# Side-chain swaps in a nanobody against SdhE

The surface this nanobody covers on SdhE, an FAD assembly factor from Alphaproteobacteria, is built from helices and adjoining loops, with hydrophobic side chains scattered among acidic and basic ones.

Target sequence: MTSEKLSNRARRLIYQASYTGMKETDLLLGHFAKVHLPDLNDNELDDFEALLKVGDPIIYAWVMEKEPVPMHYNTRVFQLIKKFKKI

Starting nanobody: QVQLQESGGGLVQPGGSLRLSCAASGSISRIYSTGWYRQVPGKERELVATILDHGITVFADSARGRFTISRGNAKNTVYLQMNNLKPEDTAVYYCWSKIDAGGYISTWGQGTQVTVSS

In silico complex, binder last:
């Protein structure tokens, strides 16, 4: 994967984040992905993809601090999402 | 194309147990996570329990210690074992999954009623 242009992986993840099935989470994750995925390295893209697999209702609960995020998912990418939500 | 079918709901007395099942069917490459959510009329759906890829489980505080979640031997089936049920557990229980079916999709079942009353 190169950082010089939007990769096919990043394009696919942006699409997948935008059509996840919950309105509030789709807007948050889709918009976050468009802004941030171009600048993420491969490890950070792995972390974002792992979050997509968790599922929107759970991500929402973690981001809104209704439930504690497990250590496995408490990554830099997750923290960026939390900061992005406050905007 | 993908369907989730819940089963196992019903009427039970306080202190009783129920086991809910969620079976996924259709063109499915992989199921990444499956969860149970519940809804009381007039309120938003709330998390009960989820089982994630690689076996991590997540529970709401109201369920922790009383409920367990597991994958069944039957293909694409997840169970919610609910013990020591309380009237506050009365709700429609929905199954939800994140699935690979040519992309990452989310889907909900149609719900199963659980009623805890004497």
């Amino acid at each position: 994967m190169t950082s010089e242009k939007l990769s096919n992986r990043a394009r696919r993840l942006i699409y997948q984040a935008s059509y996840t099935g919950m309105k509030e989470t789709d807007l948050l994750l889709g918009h976050f992905a468009k802004v941030h995925l171009p600048d993420l390295n491969d490890n950070e893209l792995d972390d974002f993809e792992a979050l997509l697999k968790v599922g929107d209702p759970i991500i929402y609960a973690w981001v809104m601090e209704k439930e504690p995020v497990p250590m496995h998912y408490n990554t830099r990418v997750f923290q960026l999402i939390k900061k992005f939500k406050k905007i | 194309q993908v369907q989730l079918q819940e089963s196992g709901g019903g009427l039970v007395q306080p202190g009783g147990s129920l086991r809910l099942s969620c079976a996924a069917s259709g063109s499915i490459s992989r199921i990444y996570s499956t969860g149970w959510y519940r809804q009381v009329p007039g309120k938003e759906r709330e998390l009960v329990a989820t089982i994630l890829d690689h076996g991590i489980t997540v529970f709401a505080d109201s369920a922790r210690g009383r409920f367990t979640i597991s994958r069944g031997n039957a293909k694409n089936t997840v169970y919610l074992q609910m013990n020591n049920l309380k009237p506050e557990d009365t709700a429609v229980y929905y199954c939800w999954s994140k699935i690979d079916a040519g992309g990452y999709i989310s889907t909900w079942g149609q719900g199963t009623q659980v009623t805890v009353s004497s």

Numbering is sequential along each chain and follows no antibody scheme. Every structure and binding effect here comes from computation, with nothing measured. Each design is made from the baseline, the best design so far, and compared with it. The first baseline is the starting nanobody, which has no reliable predicted pose.

## L52→F and W96→L

With L52→F in CDR2 and W96→L in CDR3, the binder ends up with weaker predicted binding. One swap adds an aromatic ring and the other removes one. Neither parent nor variant docks convincingly, so contacts cannot explain the loss, and we cannot assign it to either swap.

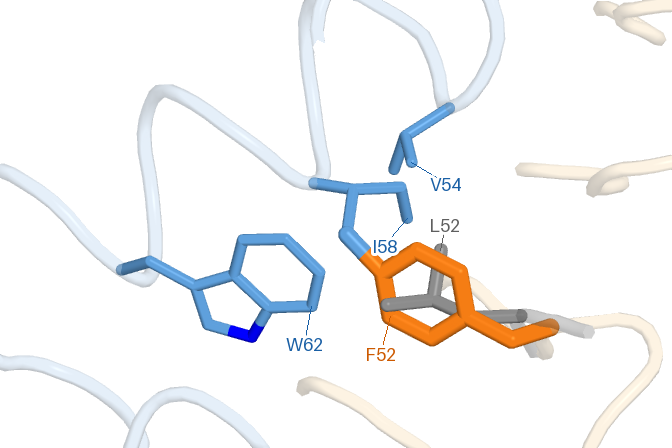
L52→F near target V54, I58 and W62, with the old binder laid onto the new pose; the old side chain is gray, the new one orange and target residues blue. Dashes in these pictures mark polar contacts in a single prediction; only those that persist from model to model count as bonds in the text.

## Y104→H

We try Y104→H in CDR3, and modelled binding drops. Histidine offers a smaller, more polar ring than tyrosine, but with the pose still uncertain there is no particular contact to blame. We keep the starting sequence.

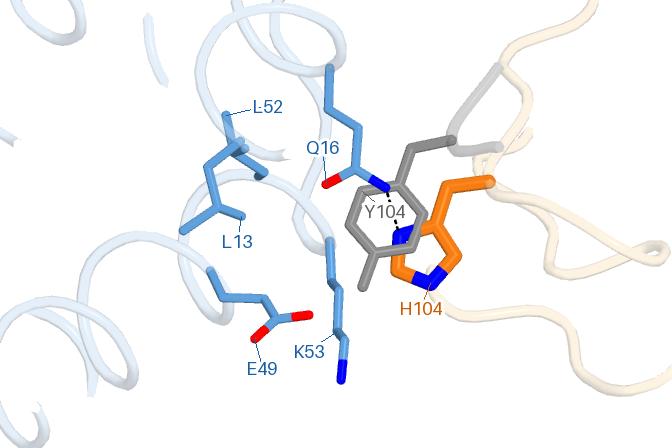
Y104→H with target L13, Q16, E49, L52 and K53.

## Y32→F and Y104→W

The pair Y32→F in CDR1 and Y104→W in CDR3 is predicted to enhance affinity. A credible pose now emerges: binder F32 lies against target K53, and binder W104 rests on target Q16, L52 and K53. Lysine's long aliphatic stem is a good partner for aromatic rings, which may be why this arrangement works. The swaps arrive together, so neither gets sole credit, and both enter the baseline.

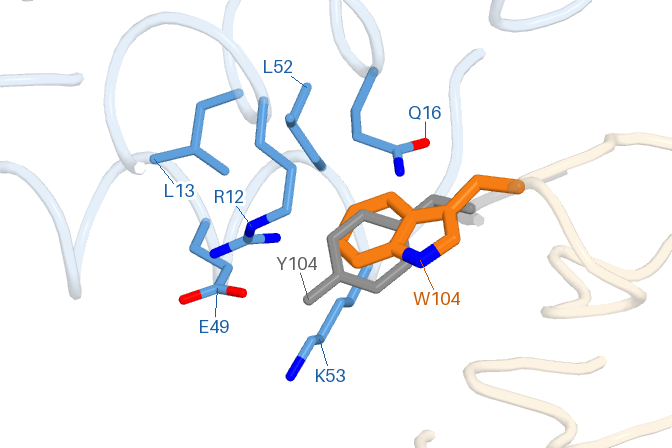
Y104→W with target R12, L13, Q16, E49, L52 and K53.

## S33→E and L52→I

As for S33→E in CDR1 with L52→I in CDR2, the binder is expected to bind worse. In the baseline, binder S33 hydrogen-bonds to the backbone of target K53 and V54, while binder L52 touches target V54 and Y73. The variant has no dependable pose. Glutamate may be too long for the serine's place, or isoleucine may branch too near the backbone; this design cannot separate the two.

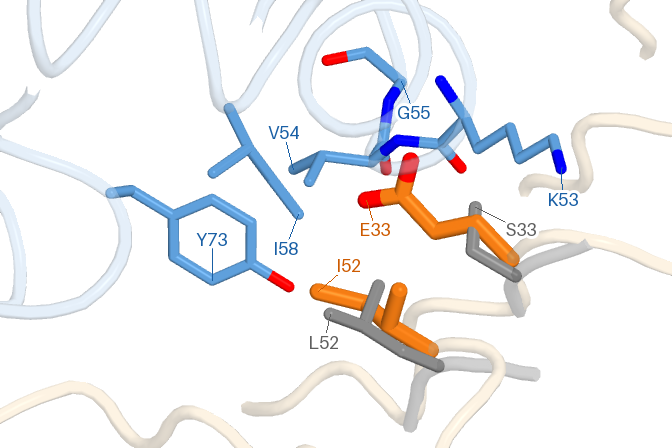
S33→E and L52→I near target K53, V54, G55, I58 and Y73, with the variant laid onto the earlier design's pose.

## S33→G

Trying S33→G alone, we see computed binding fall and the pose become uncertain. Glycine cannot crowd anything, so the likelier costs are a floppier loop and the loss of the hydroxyl that sits beside the backbone of target K53 and V54.

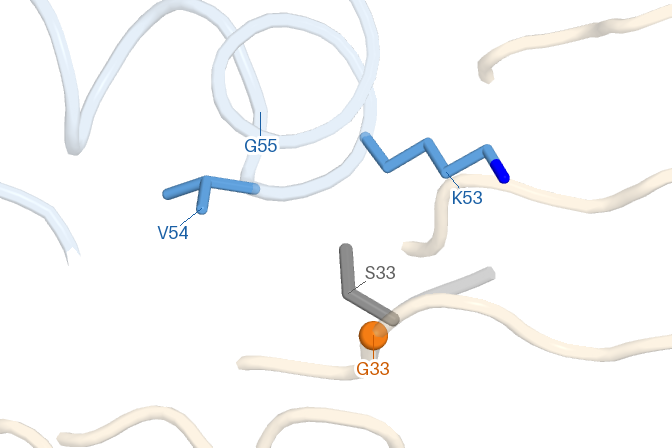
S33→G with target K53, V54 and G55.

## S106→H

S106→H in CDR3 comes out roughly neutral for predicted affinity. The serine only grazes target T20, G21 and D56, whereas histidine settles against target G55, D56 and P57. Elsewhere, binder D61 comes close to target E67, pairing two negative charges. That might offset the extra packing, or the packing may simply be worth little. The baseline keeps serine.

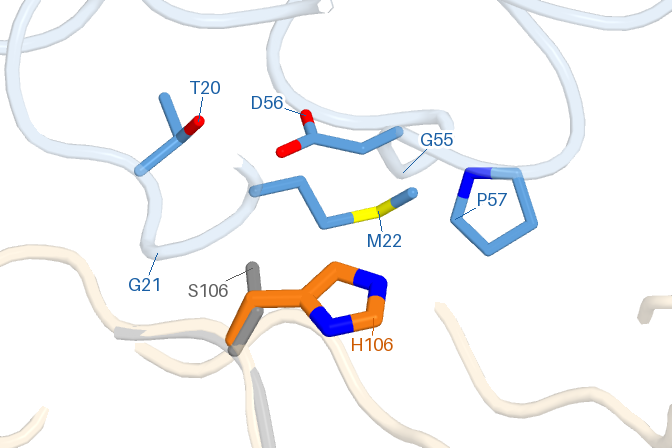
S106→H with target T20, G21, M22, G55, D56 and P57.

## S106→R

With S106→R, the binder ends up binding far better in the model. Where serine hardly reached the surface, arginine lies along target G21, D56 and P57 and forms a salt bridge with D56. Binder V58 also picks up a contact with target I58. Since histidine added packing without a gain, I read the charge pair as the likely difference. R106 joins the baseline.

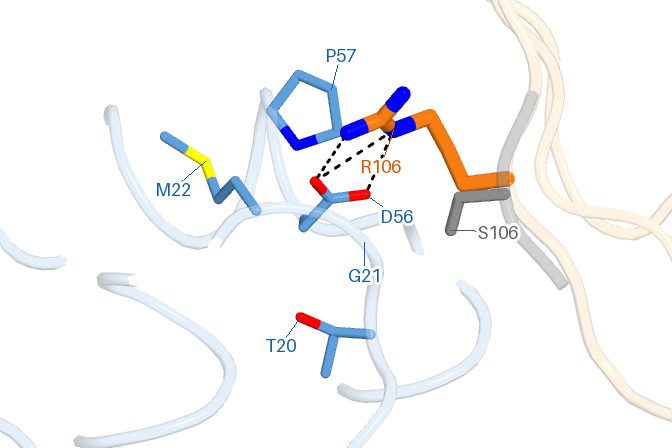
S106→R with target T20, G21, M22, D56 and P57.

## T50→W

We try T50→W in CDR2, and predicted binding drops steeply. The threonine just brushes target I58, while tryptophan presses against target I58 and W62. But the whole pose shifts, and binder V58 loses its contact with target I58. The indole seems to need more room than there is, making its own contacts at the expense of the overall fit.

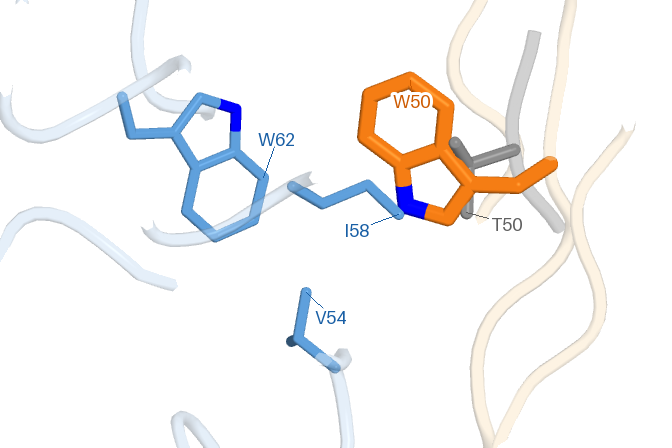
T50→W with target V54, I58 and W62.

## F32→Y and R106→Y

F32→Y together with R106→Y is strongly affinity-reducing in the calculation. Binder Y32 still lies on target K53. Binder Y106 contacts target M22, D56 and P57 but cannot form arginine's salt bridge. Binder K98 pairs with target D56 instead, giving up its packing on target G55. The missing arginine is a natural suspect, though the new hydroxyl at position 32 may contribute.

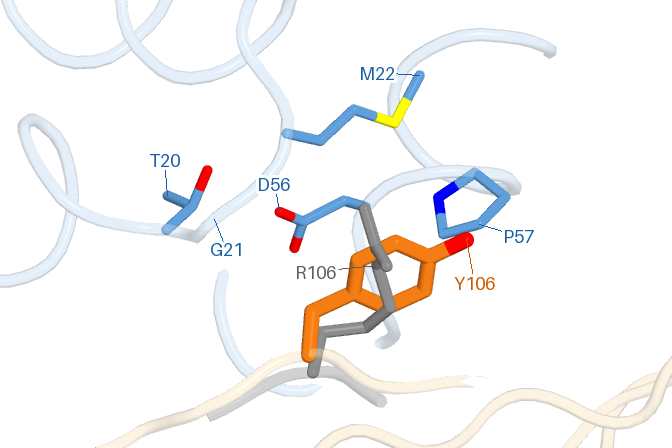
R106→Y with target T20, G21, M22, D56 and P57.

## L52→M

As for L52→M, the binder's predicted binding ends up much weaker. The leucine sits against target V54 and Y73, and with methionine there is no trustworthy pose. Both side chains are hydrophobic, so leucine's compact, branched shape probably matters. The earlier losses with phenylalanine and isoleucine agree, although each came with a second swap.

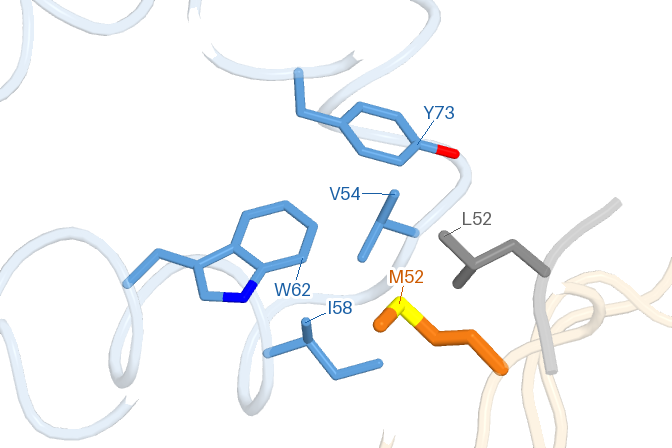
L52→M with target V54, I58, W62 and Y73.

## F32→Q

When we try F32→Q, modelled binding falls sharply. The ring that lay on target K53 is gone, and the binder no longer docks convincingly. An amide could in principle hydrogen-bond to the lysine's tip, but the result suggests that a flat, nonpolar face against the side chain is more useful.

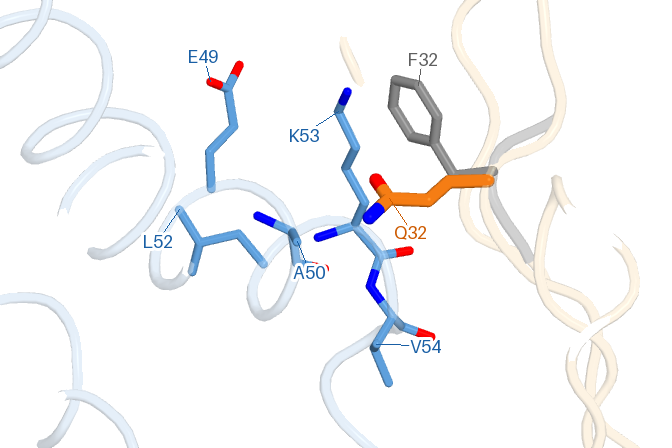
F32→Q near target E49, A50, L52, K53 and V54, with the variant laid onto the earlier design's pose.

## R106→L

R106→L reduces predicted affinity. Leucine touches target M22, D56 and P57, and its backbone hydrogen-bonds to that of target T20. Binder K98 again takes over the salt bridge to target D56, while binder I56 loses contact with target H72. Apparently neither the new hydrogen bond nor the substitute charge pair makes up for the arginine.

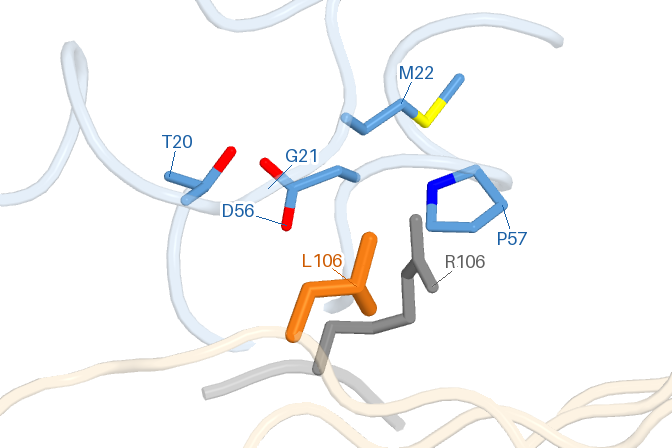
R106→L with target T20, G21, M22, D56 and P57.

## W104→Y

With W104→Y, the binder is expected to bind far worse. In this baseline the indole spans target Q16, E49, L52 and K53; going back to tyrosine leaves no reliable pose. This isolates one half of the earlier double swap and shows that the tryptophan matters even with binder F32 present. A single ring probably covers too little of the patch, which also fits the histidine result.

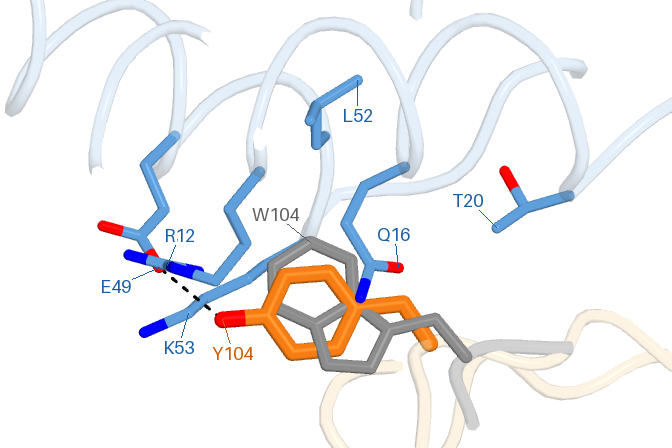
W104→Y with target R12, Q16, T20, E49, L52 and K53.

## S33→N

We try S33→N, and computed binding drops a long way. The serine hydrogen-bonds to the backbone of target K53 and V54 and nestles against V54, while the asparagine variant cannot be placed with confidence. Asparagine can donate hydrogen bonds too, so polarity alone seems insufficient. Taken with glycine and glutamate, this points to a close fit for a small hydroxyl.

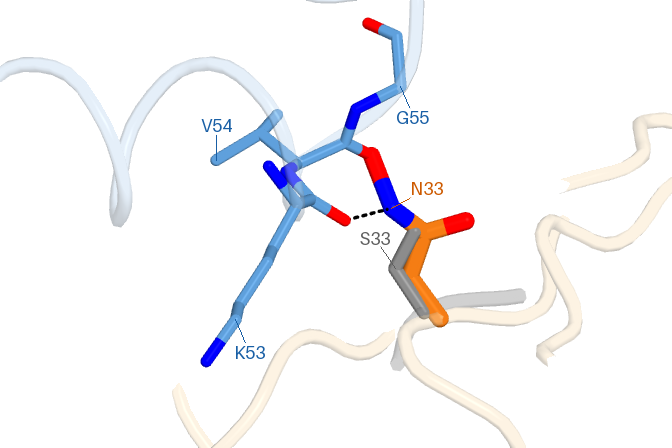
S33→N with target K53, V54 and G55.

## I56→Q

I56→Q in CDR2 carries a large predicted affinity penalty. The isoleucine leans on the ring of target H72, and with glutamine the pose becomes uncertain. A branched hydrocarbon presumably suits that ring better than a flexible amide, although one contact is a thin explanation for so large a loss.

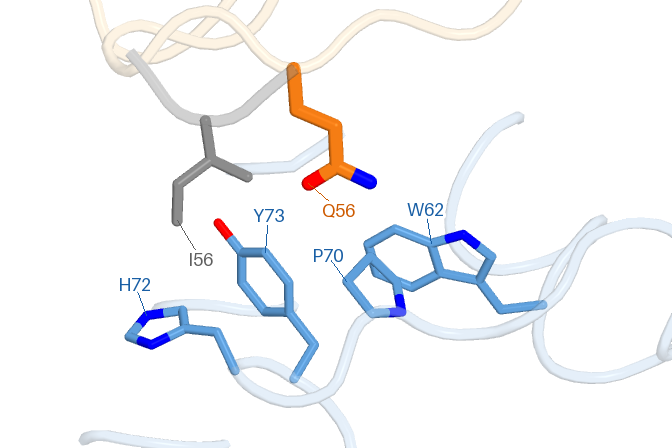
I56→Q with target W62, P70, H72 and Y73.

## T50→A

As for T50→A, the binder ends up with much stronger predicted binding. Alanine sits snugly against target I58, which threonine only skimmed. Binder I56 gains a contact with target Y73, while binder V58 loses its own with target I58. My inference is that the smaller side chain lets the two surfaces seat better, consistent with the poor showing of tryptophan here. A50 goes into the baseline.

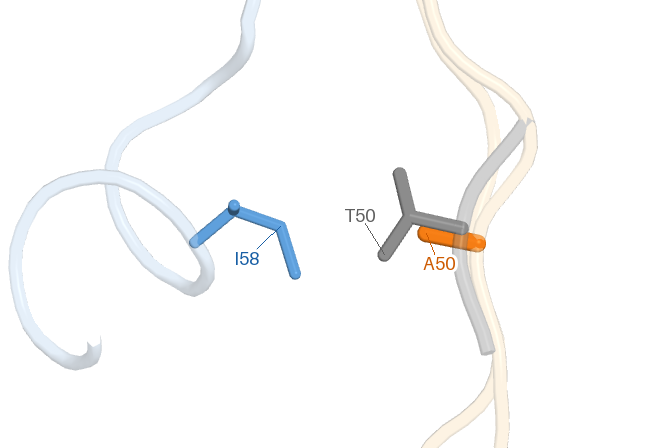
T50→A with target I58.

## F32→Y and W104→F

Trying F32→Y with W104→F, we see modelled binding fall heavily. Binder Y32 keeps the contact with target K53. Binder F104 still reaches target Q16, E49 and K53, but misses target L52, which the indole covered. Binder R30 moves away from the like-charged target K53, which ought to help, yet does not rescue the design. The smaller ring at 104 is a plausible cause, but the two swaps are not separated.

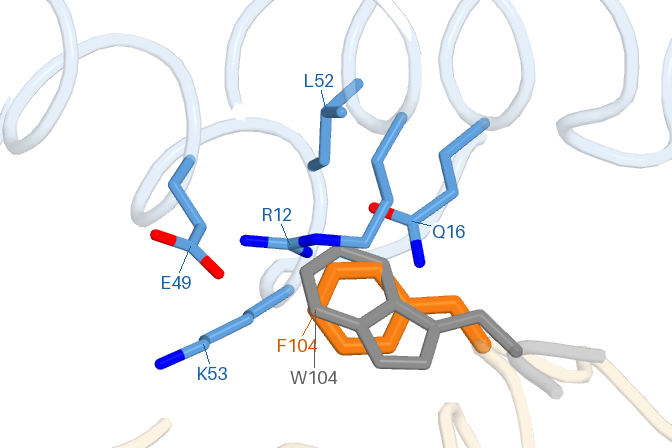
W104→F with target R12, Q16, E49, L52 and K53.

## R106→M

R106→M is predicted to be severely affinity-reducing. In this baseline arginine contacts target G21 and D56 and holds the salt bridge, whereas methionine touches only target P57. Other contacts rearrange: binder E44 forms a salt bridge with target K66, binder K98 hydrogen-bonds to the backbone of target L52, and binder W108 meets target M22, while binder L47 leaves target E67. Methionine has much of arginine's reach without its charge, which again suggests that the charge counts.

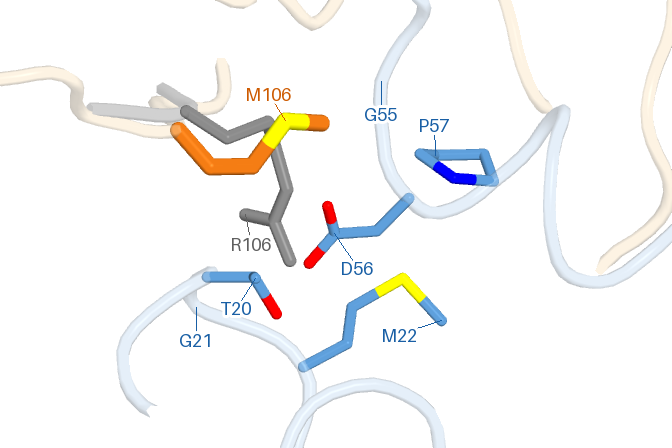
R106→M with target T20, G21, M22, G55, D56 and P57.

## The resulting nanobody

The best design overall carries Y32→F, T50→A, Y104→W and S106→R. It is predicted to bind far better than the starting nanobody, and its interface is modelled with confidence.

Final sequence: QVQLQESGGGLVQPGGSLRLSCAASGSISRIFSTGWYRQVPGKERELVAAILDHGITVFADSARGRFTISRGNAKNTVYLQMNNLKPEDTAVYYCWSKIDAGGWIRTWGQGTQVTVSS

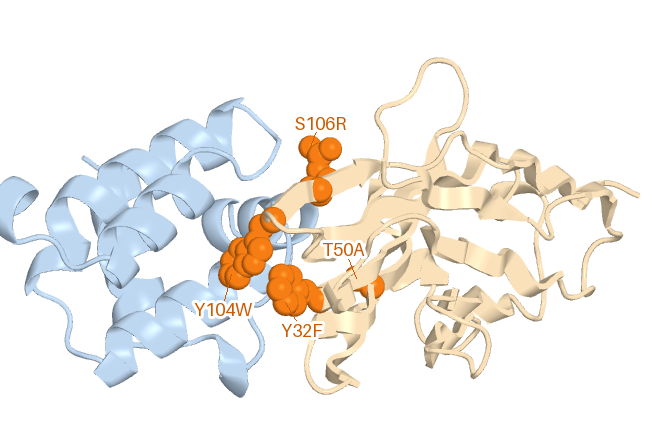
The whole final complex, with the target in pale blue, the binder in pale orange and the side chains that differ from the start as orange spheres.

## What this target wants from a binder

The predictions favor aromatic cover around target K53. At binder position 104 that means tryptophan, broad enough to span target Q16, E49, L52 and K53. At binder position 32 phenylalanine is the best-supported choice: glutamine does badly, and tyrosine is never compared on its own. Beside target D56, the predictions favor arginine at binder position 106, where no uncharged alternative matches it.

Two binder positions do best small: serine at 33, hydrogen-bonding to the backbone of target K53 and V54, and alanine at 50, against target I58. Branched hydrophobic side chains suit the neighboring surface, with binder L52 on target V54, W62 and Y73, and binder I56 on target H72 and Y73. Binder Y37, W96 and W108 gather around target P57, and binder L47 and W96 touch target I58, though none of these is tested individually.

On the binder, the predictions argue against bulk at 50, smaller rings at 104, polar amides at 32 and 56, and replacing S33, L52 or R106. They also caution against adding contacts for their own sake, since several designs here gain new ones and are still expected to bind worse.